# Shaping an antibody against diphthamide biosynthesis protein 3

How can an antibody grip a surface that mixes acidic side chains, aromatic rings and a turn rich in proline and cysteine? Its loops must supply hydrogen-bond partners and close packing without crowding one another. Diphthamide biosynthesis protein 3 poses this problem.

Target sequence: MAMFHDEVEIEDFQHDEDTETYFYPCPCGNNFSITKENLENGDDVAMCPSCSLIIKGIYDKDQGLL

Starting antibody Fv: VH: QVQLQESGPGLVKPSETLSLTCTVSGGSVSNKYSYHGWIRQPPGKGLEWIGSIHHRGISLYNPSLKSRVTISVDTSKNQFSLKMNSMTAADTAVYYCARRDQLKQKGGGYPFTPAFVYWGQGTLVTVSS VL: QSALTQPPSVSGAPGQRVAISCTGSSAIDFGIDGAHWYQQLPRTAPKLLIYGNTNRASGVPDRFSGSQSGTSASLVITGLQPEDEADYFCQSFDRSLNAHVFGTGTKVTVL

Predicted complex (target, then binder):
């Protein structure tokens, strides 16, 4: 069972247009990330590749992604 | 532009609590993409990370120090602080406050990587034995 | 115990090349977490030099370069100058400790 470290609005993530991915800083010195495609498919888990932490990306599909 | 400045006592008695404050200017302690923290350096020795905190209260501490360390943020004063209990002679060091910011990078799978970009000038804390 | 090991010292004459290794334990992955390098001039705070293995921080001369190979990272100084005499620290993240870690430090001496 995954334990969310925090819940963060997706508009507070840093967006990278080249990779279509949203990033939010992790305590460990890497980033939580989630792709635009995964968000649009209903996934709300942003994972950090360096540690066991995850956060929930809060996203309202009706507002769209930039 | 962003500047950090430590303040606090330079002398602490054994078993007492160290309390240091770092004032942030030219930027905000509440920056969404920054972690603020403390790093120390015993005289003539290397650097040891103590801990870091995000303004939302998300924190990480060095496991070797976690039981006696608290880092906190005061957004109204644009400051963050270190409290370290049970000081001993081994804790004599220069204490730096530091800010870890996101930096854009090329050629990686992650376009943003954080690093300790801003450092205070450091303050020597001596624990008399 | 430090998860990042550096040689205690290296030296070179002006104009020469020096290299500083940073060797990580099995808990270190520079490809994921990056190696960051800091220069500390005598009696000053550390200054960010290289981040994310290879990227130079603002204002850092191009004679400084970084690289990594899994659990090993390297800082190279070409065209060594007297002002490069300093302590150099690598830094990354130890996944087993869940902690930021600094290397043991390397004193660069310009002969």

All structures and binding effects here are computed, and none is measured. Antibody residues carry HC (heavy chain) or LC (light chain) and are numbered sequentially along each chain; unprefixed residues belong to the target. Each step makes its swaps on the baseline, the best design so far.

## 1. HC 33, 102 and 112

What does HC Y33H/Q102Y/F112W do? The design ranks lower. Originally, HC Y33 hydrogen-bonds to the D12 backbone, HC Q102 to Q14 and N31, and HC F112 lies against Q14 and F23. The variant yields no reliable bound structure, so contacts cannot explain the loss.

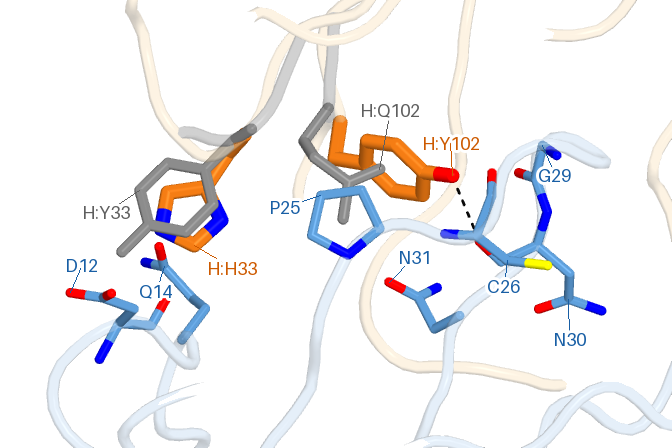
HC Y33H/Q102Y near target D12, Q14 and N31, with old side chains gray, new ones orange and target residues blue. In every panel, a dashed line is a polar contact in that particular model; the text counts only contacts that most of the models share.

## 2. HC 33, 100 and 102

How does HC Y33H/R100Q/Q102Y fare? Predicted affinity is about unchanged. In CDR-H3, HC Y102 spreads over P25, G29 and N31 and bonds to the C26 and N30 backbones. But HC H33 retains only Q14, and HC Q100 gives up arginine's bonds to the C26 and P27 backbones. Gains and losses may cancel.

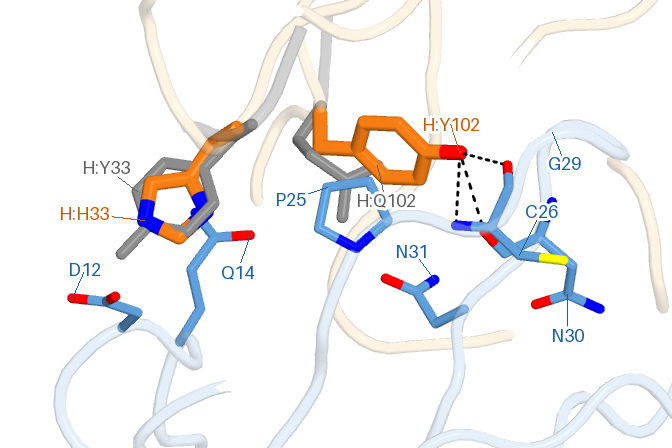
HC Y33H/Q102Y beside target D12, Q14, P25 and N31.

## 3. HC 100 and 102

What about HC R100Q/Q102Y alone? It also ranks level with the baseline. HC Y102 again takes up the C26 backbone, HC Q100 has no lasting contact, and LC I32 loses N30 and S50. Alongside this pair, tyrosine or histidine at HC 33 makes little difference.

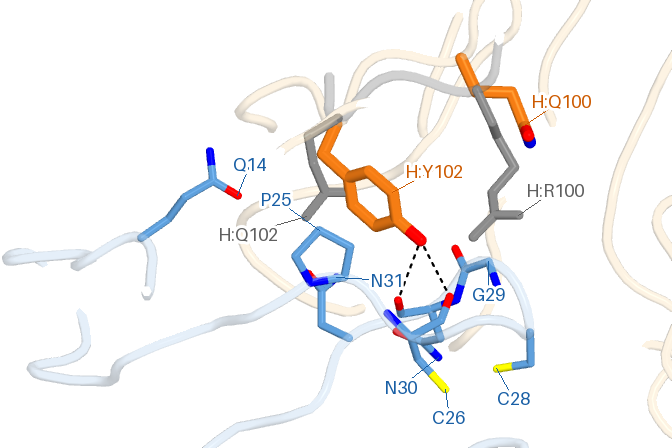
HC R100Q/Q102Y near target P25, C26, G29 and N31.

## 4. HC 100 and 113

Does HC R100K/T113V change the prediction? Hardly at all. Lysine keeps the charge but only grazes P27, C28 and G29, while valine loses threonine's faint touch on G29. Arginine's backbone bonds therefore seem dispensable.

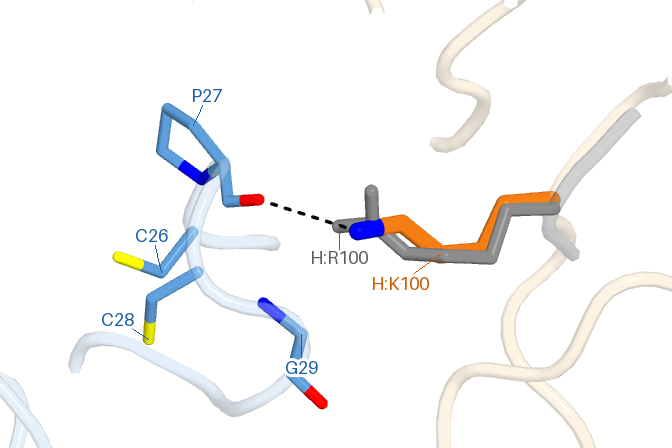
HC R100K beside target C26, P27, C28 and G29.

## 5. HC 35 and 100

Where does HC Y35M/R100F rank? About even with the baseline. In CDR-H1, methionine covers P25, C26 and P27 as tyrosine does, without the bond to the P25 backbone. HC F100 merely brushes P27. New contacts from HC L60, LC F93 and LC H100 may compensate.

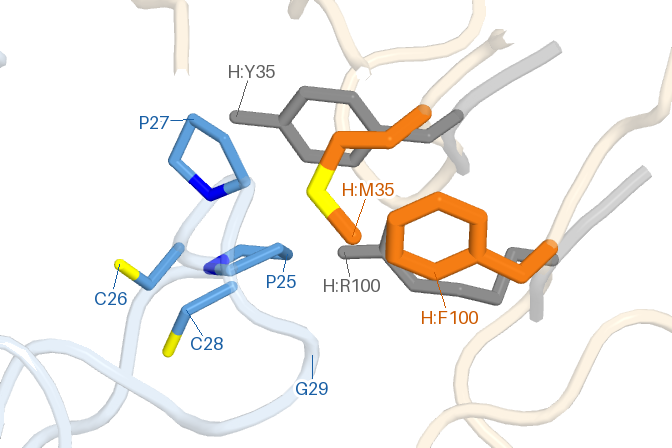
HC Y35M/R100F along target P25 through G29.

## 6. HC 33 and 100

What follows from HC Y33H/R100Q? Predicted affinity rises sharply, making this the baseline. HC H33 keeps the D12 backbone bond and adds packing on Y24, while HC Q100 bonds to the P27 backbone. HC K32 gains a backbone bond to Y24, though HC R56 releases D6 and E7.

Smaller polar side chains may let the loops settle closer. Step 2 differs only by HC Q102Y, so that swap erases the gain in this setting.

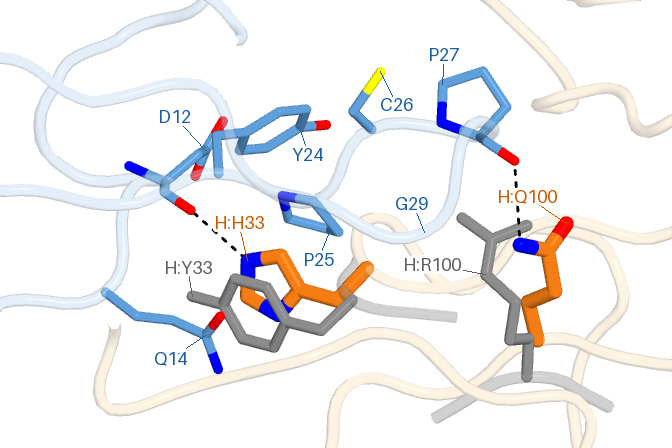
HC Y33H/R100Q near target D12, Y24, P25 and P27.

## 7. HC 59 and 112

What is the effect of HC S59F/F112W? The pair is predicted to improve binding and is carried forward. Tryptophan's broader ring adds H15 to the packing on Q14 and F23, preserving the backbone bond to N31. HC F59, in CDR-H2, only skims P27 and L53, and HC R56 recovers D6 and E7. The larger ring is a plausible cause, but neither swap is tested alone.

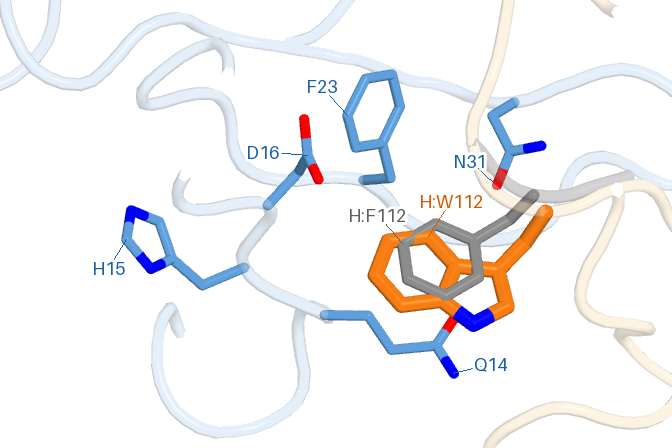
HC F112W against target Q14, H15, D16 and F23.

## 8. HC 102 and 113, LC 32

How does HC Q102Y/T113I with LC I32N compare? It comes out ahead in the prediction and becomes the baseline. HC Y102 keeps a bond to N31, trades the Q14 bond for packing, and reaches Y24. HC I113 loses threonine's bond to the G29 backbone. LC N32 remains marginal, but neighboring LC D33 gains a bond to N30.

Tyrosine sits differently than in steps 2 and 3, suggesting that its value depends on its surroundings. The credit belongs to the three swaps together.

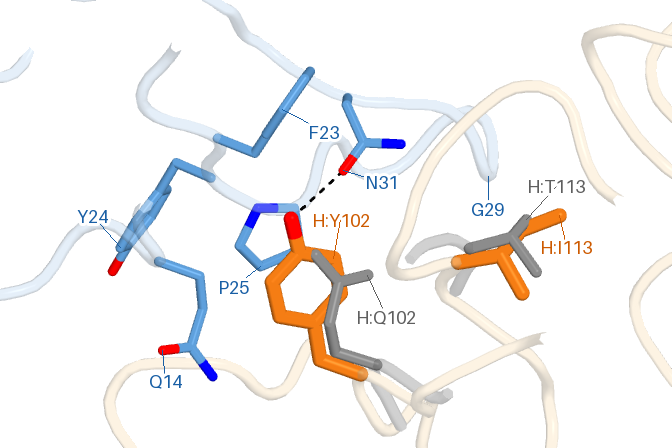
HC Q102Y/T113I near target Q14, Y24, G29 and N31.

## 9. HC 35, 102 and 113

What happens with HC Y35L/Y102I/I113Y? Predicted affinity falls steeply, and no dependable complex emerges. Aliphatic side chains cannot make the tyrosines' hydrogen bonds to P25 and N31, and a ring at HC 113 might crowd G29. Any of these could contribute.

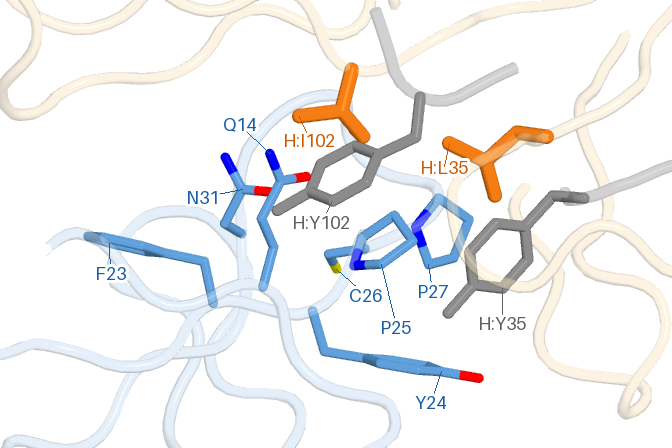
HC Y35L/Y102I near target Y24, P25, P27 and N31.

## 10. HC 110 and 113

Where does HC Y110E/I113V land? It ranks lower. Glutamate keeps F23 and bonds to N31, but loses tyrosine's packing on N30 and N31. Valine, like isoleucine, scarcely meets G29. The missing ring is the likelier cause, and added negative charge may suit this acidic target poorly.

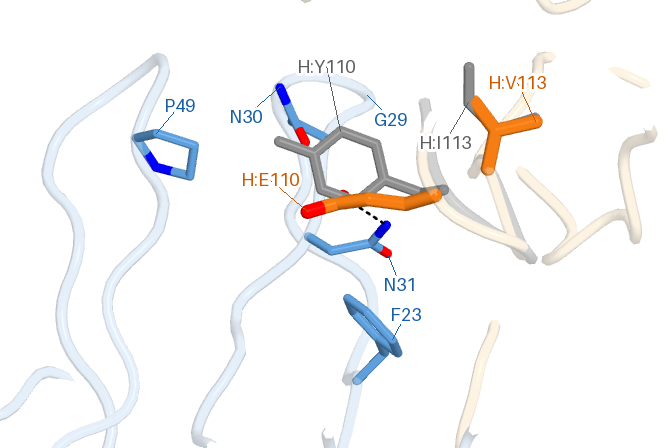
HC Y110E/I113V near target F23, G29, N30 and N31.

## 11. HC 59 and LC 33

What does HC F59I with LC D33Y bring? Predicted affinity is far lower, with no trustworthy docking. In the baseline, LC D33 of CDR-L1 bonds to N30 and S50, whereas HC F59 is peripheral. Replacing that compact acceptor with a bulky ring is the stronger suspect, though unproven.

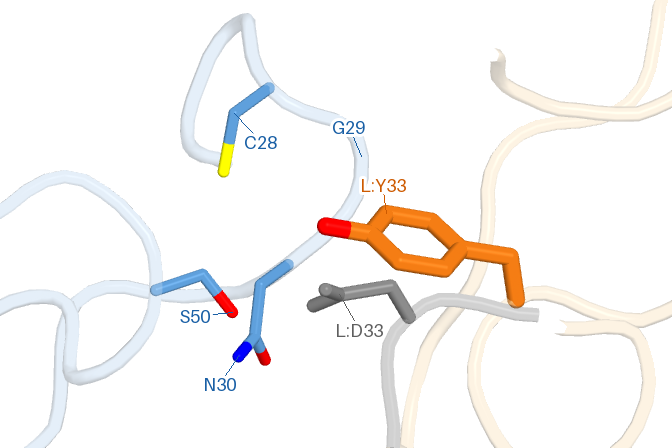
LC D33Y beside target C28, N30 and S50.

## 12. HC 110 and 112, LC 95

How about HC Y110K/W112F with LC R95K? The combination is predicted to impair binding. HC K110 keeps only N30, HC F112 leaves H15 and D16, and LC K95 touches S50 without arginine's hydrogen bond. With either charge at HC 110 appearing in a lower-ranked design, ring packing may matter more there than charge.

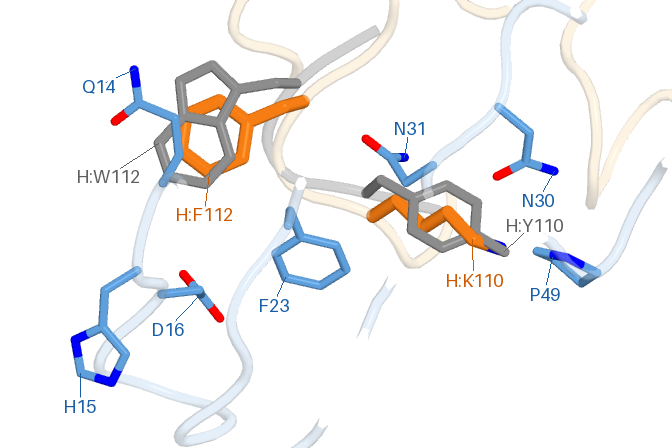
HC Y110K/W112F near target H15, D16, F23 and N30.

## 13. HC 32 and 56

What comes of HC K32L/R56Y? Predicted affinity holds steady, and the baseline stays. Leucine loses the D12 salt bridge but retains packing there and the backbone bond to Y24. HC Y56 trades the E7 backbone bond for glancing contacts. These charges seem optional, perhaps because water competes for them.

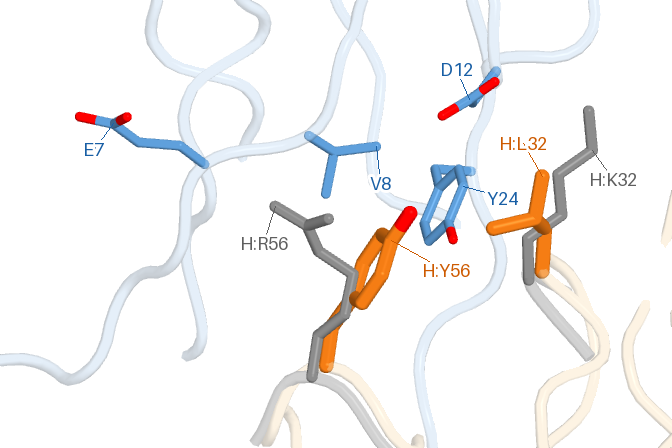
HC K32L/R56Y near target E7, V8, D12 and Y24.

## 14. HC 35 and 110

How does HC Y35N/Y110P perform? It comes out far behind in the prediction, without a credible bound arrangement. Asparagine is probably too short to cover P25 through P27, and proline both removes an aromatic ring and constrains CDR-H3. Their effects cannot be separated.

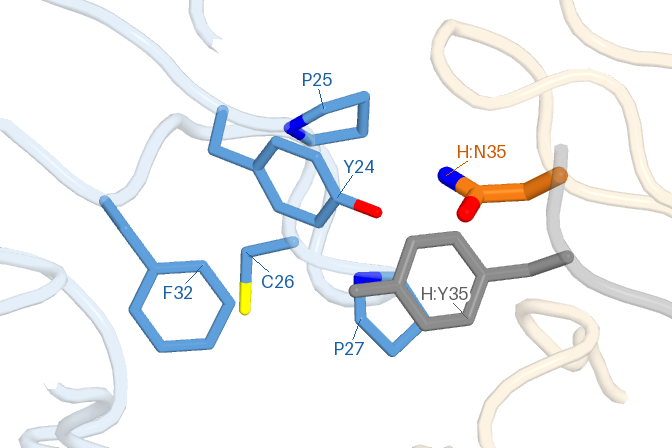
HC Y35N beside target P25, C26 and P27.

## 15. HC 102 and LC 93

What results from HC Y102W with LC F93L? The design ranks much lower. Tryptophan keeps the N31 bond but shifts from Q14 and Y24 toward C26 and G29, and HC K32 and HC H33 lose Y24 too. In CDR-L3, leucine retains C28 but drops S50 and C51. An oversized ring and an undersized replacement may both disturb the fit.

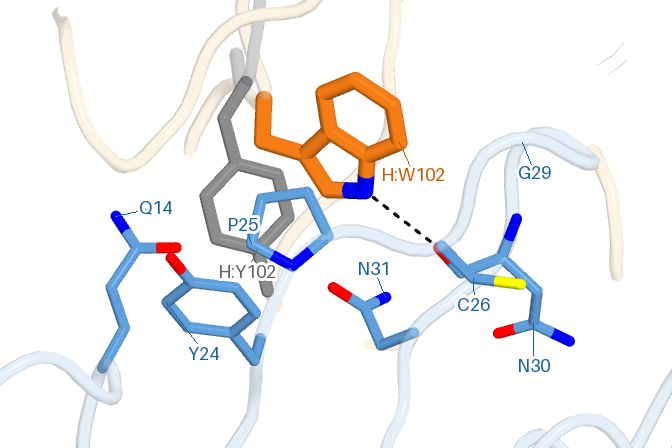
HC Y102W near target Q14, Y24, C26 and G29.

## What the predictions favor

The best design comes from step 8 and ranks far above the start, with a confidently modelled interface. It carries HC Y33H/S59F/R100Q/Q102Y/F112W/T113I and LC I32N, including all three swaps that rank lower together in step 1.

Final antibody Fv: VH: QVQLQESGPGLVKPSETLSLTCTVSGGSVSNKHSYHGWIRQPPGKGLEWIGSIHHRGIFLYNPSLKSRVTISVDTSKNQFSLKMNSMTAADTAVYYCARQDYLKQKGGGYPWIPAFVYWGQGTLVTVSS VL: QSALTQPPSVSGAPGQRVAISCTGSSAIDFGNDGAHWYQQLPRTAPKLLIYGNTNRASGVPDRFSGSQSGTSASLVITGLQPEDEADYFCQSFDRSLNAHVFGTGTKVTVL

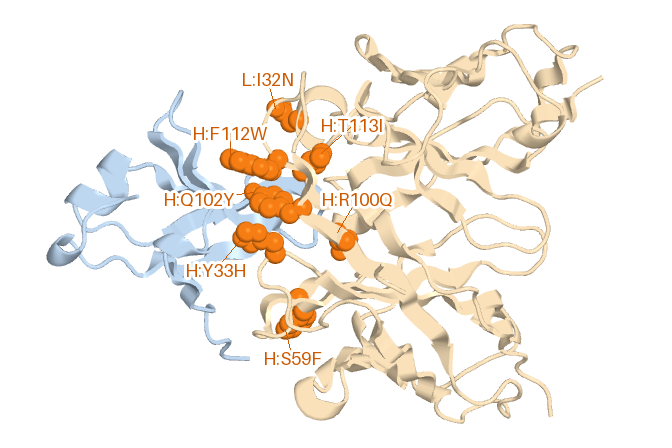
The final complex, with the target pale blue, the antibody pale orange and changed side chains as orange spheres.

The predictions favor covering the stretch from F23 to N31 with rings while hydrogen-bonding to its backbone. Compact polar HC H33 and HC Q100 work as a pair, reaching the D12 and P27 backbones. HC 35 suits a side chain long enough to span P25 through P27, with tyrosine retained and methionine tolerated in one setting. In CDR-H3, the favored arrangement puts HC Y102 over Y24 and P25, HC Y110 against F23 and N31, and HC W112 across Q14 through D16. Around S50, it keeps LC D33 and LC R95 for hydrogen bonds and LC F93 for packing.

Positive charge at HC 32, 56 and 100 appears unnecessary. The predictions discourage sets of swaps that shorten HC 35, strip the ring from HC 110 or LC 93, put tryptophan or isoleucine at HC 102, or add bulk at LC 33. Each preference comes from combined swaps and may shift with its neighbors.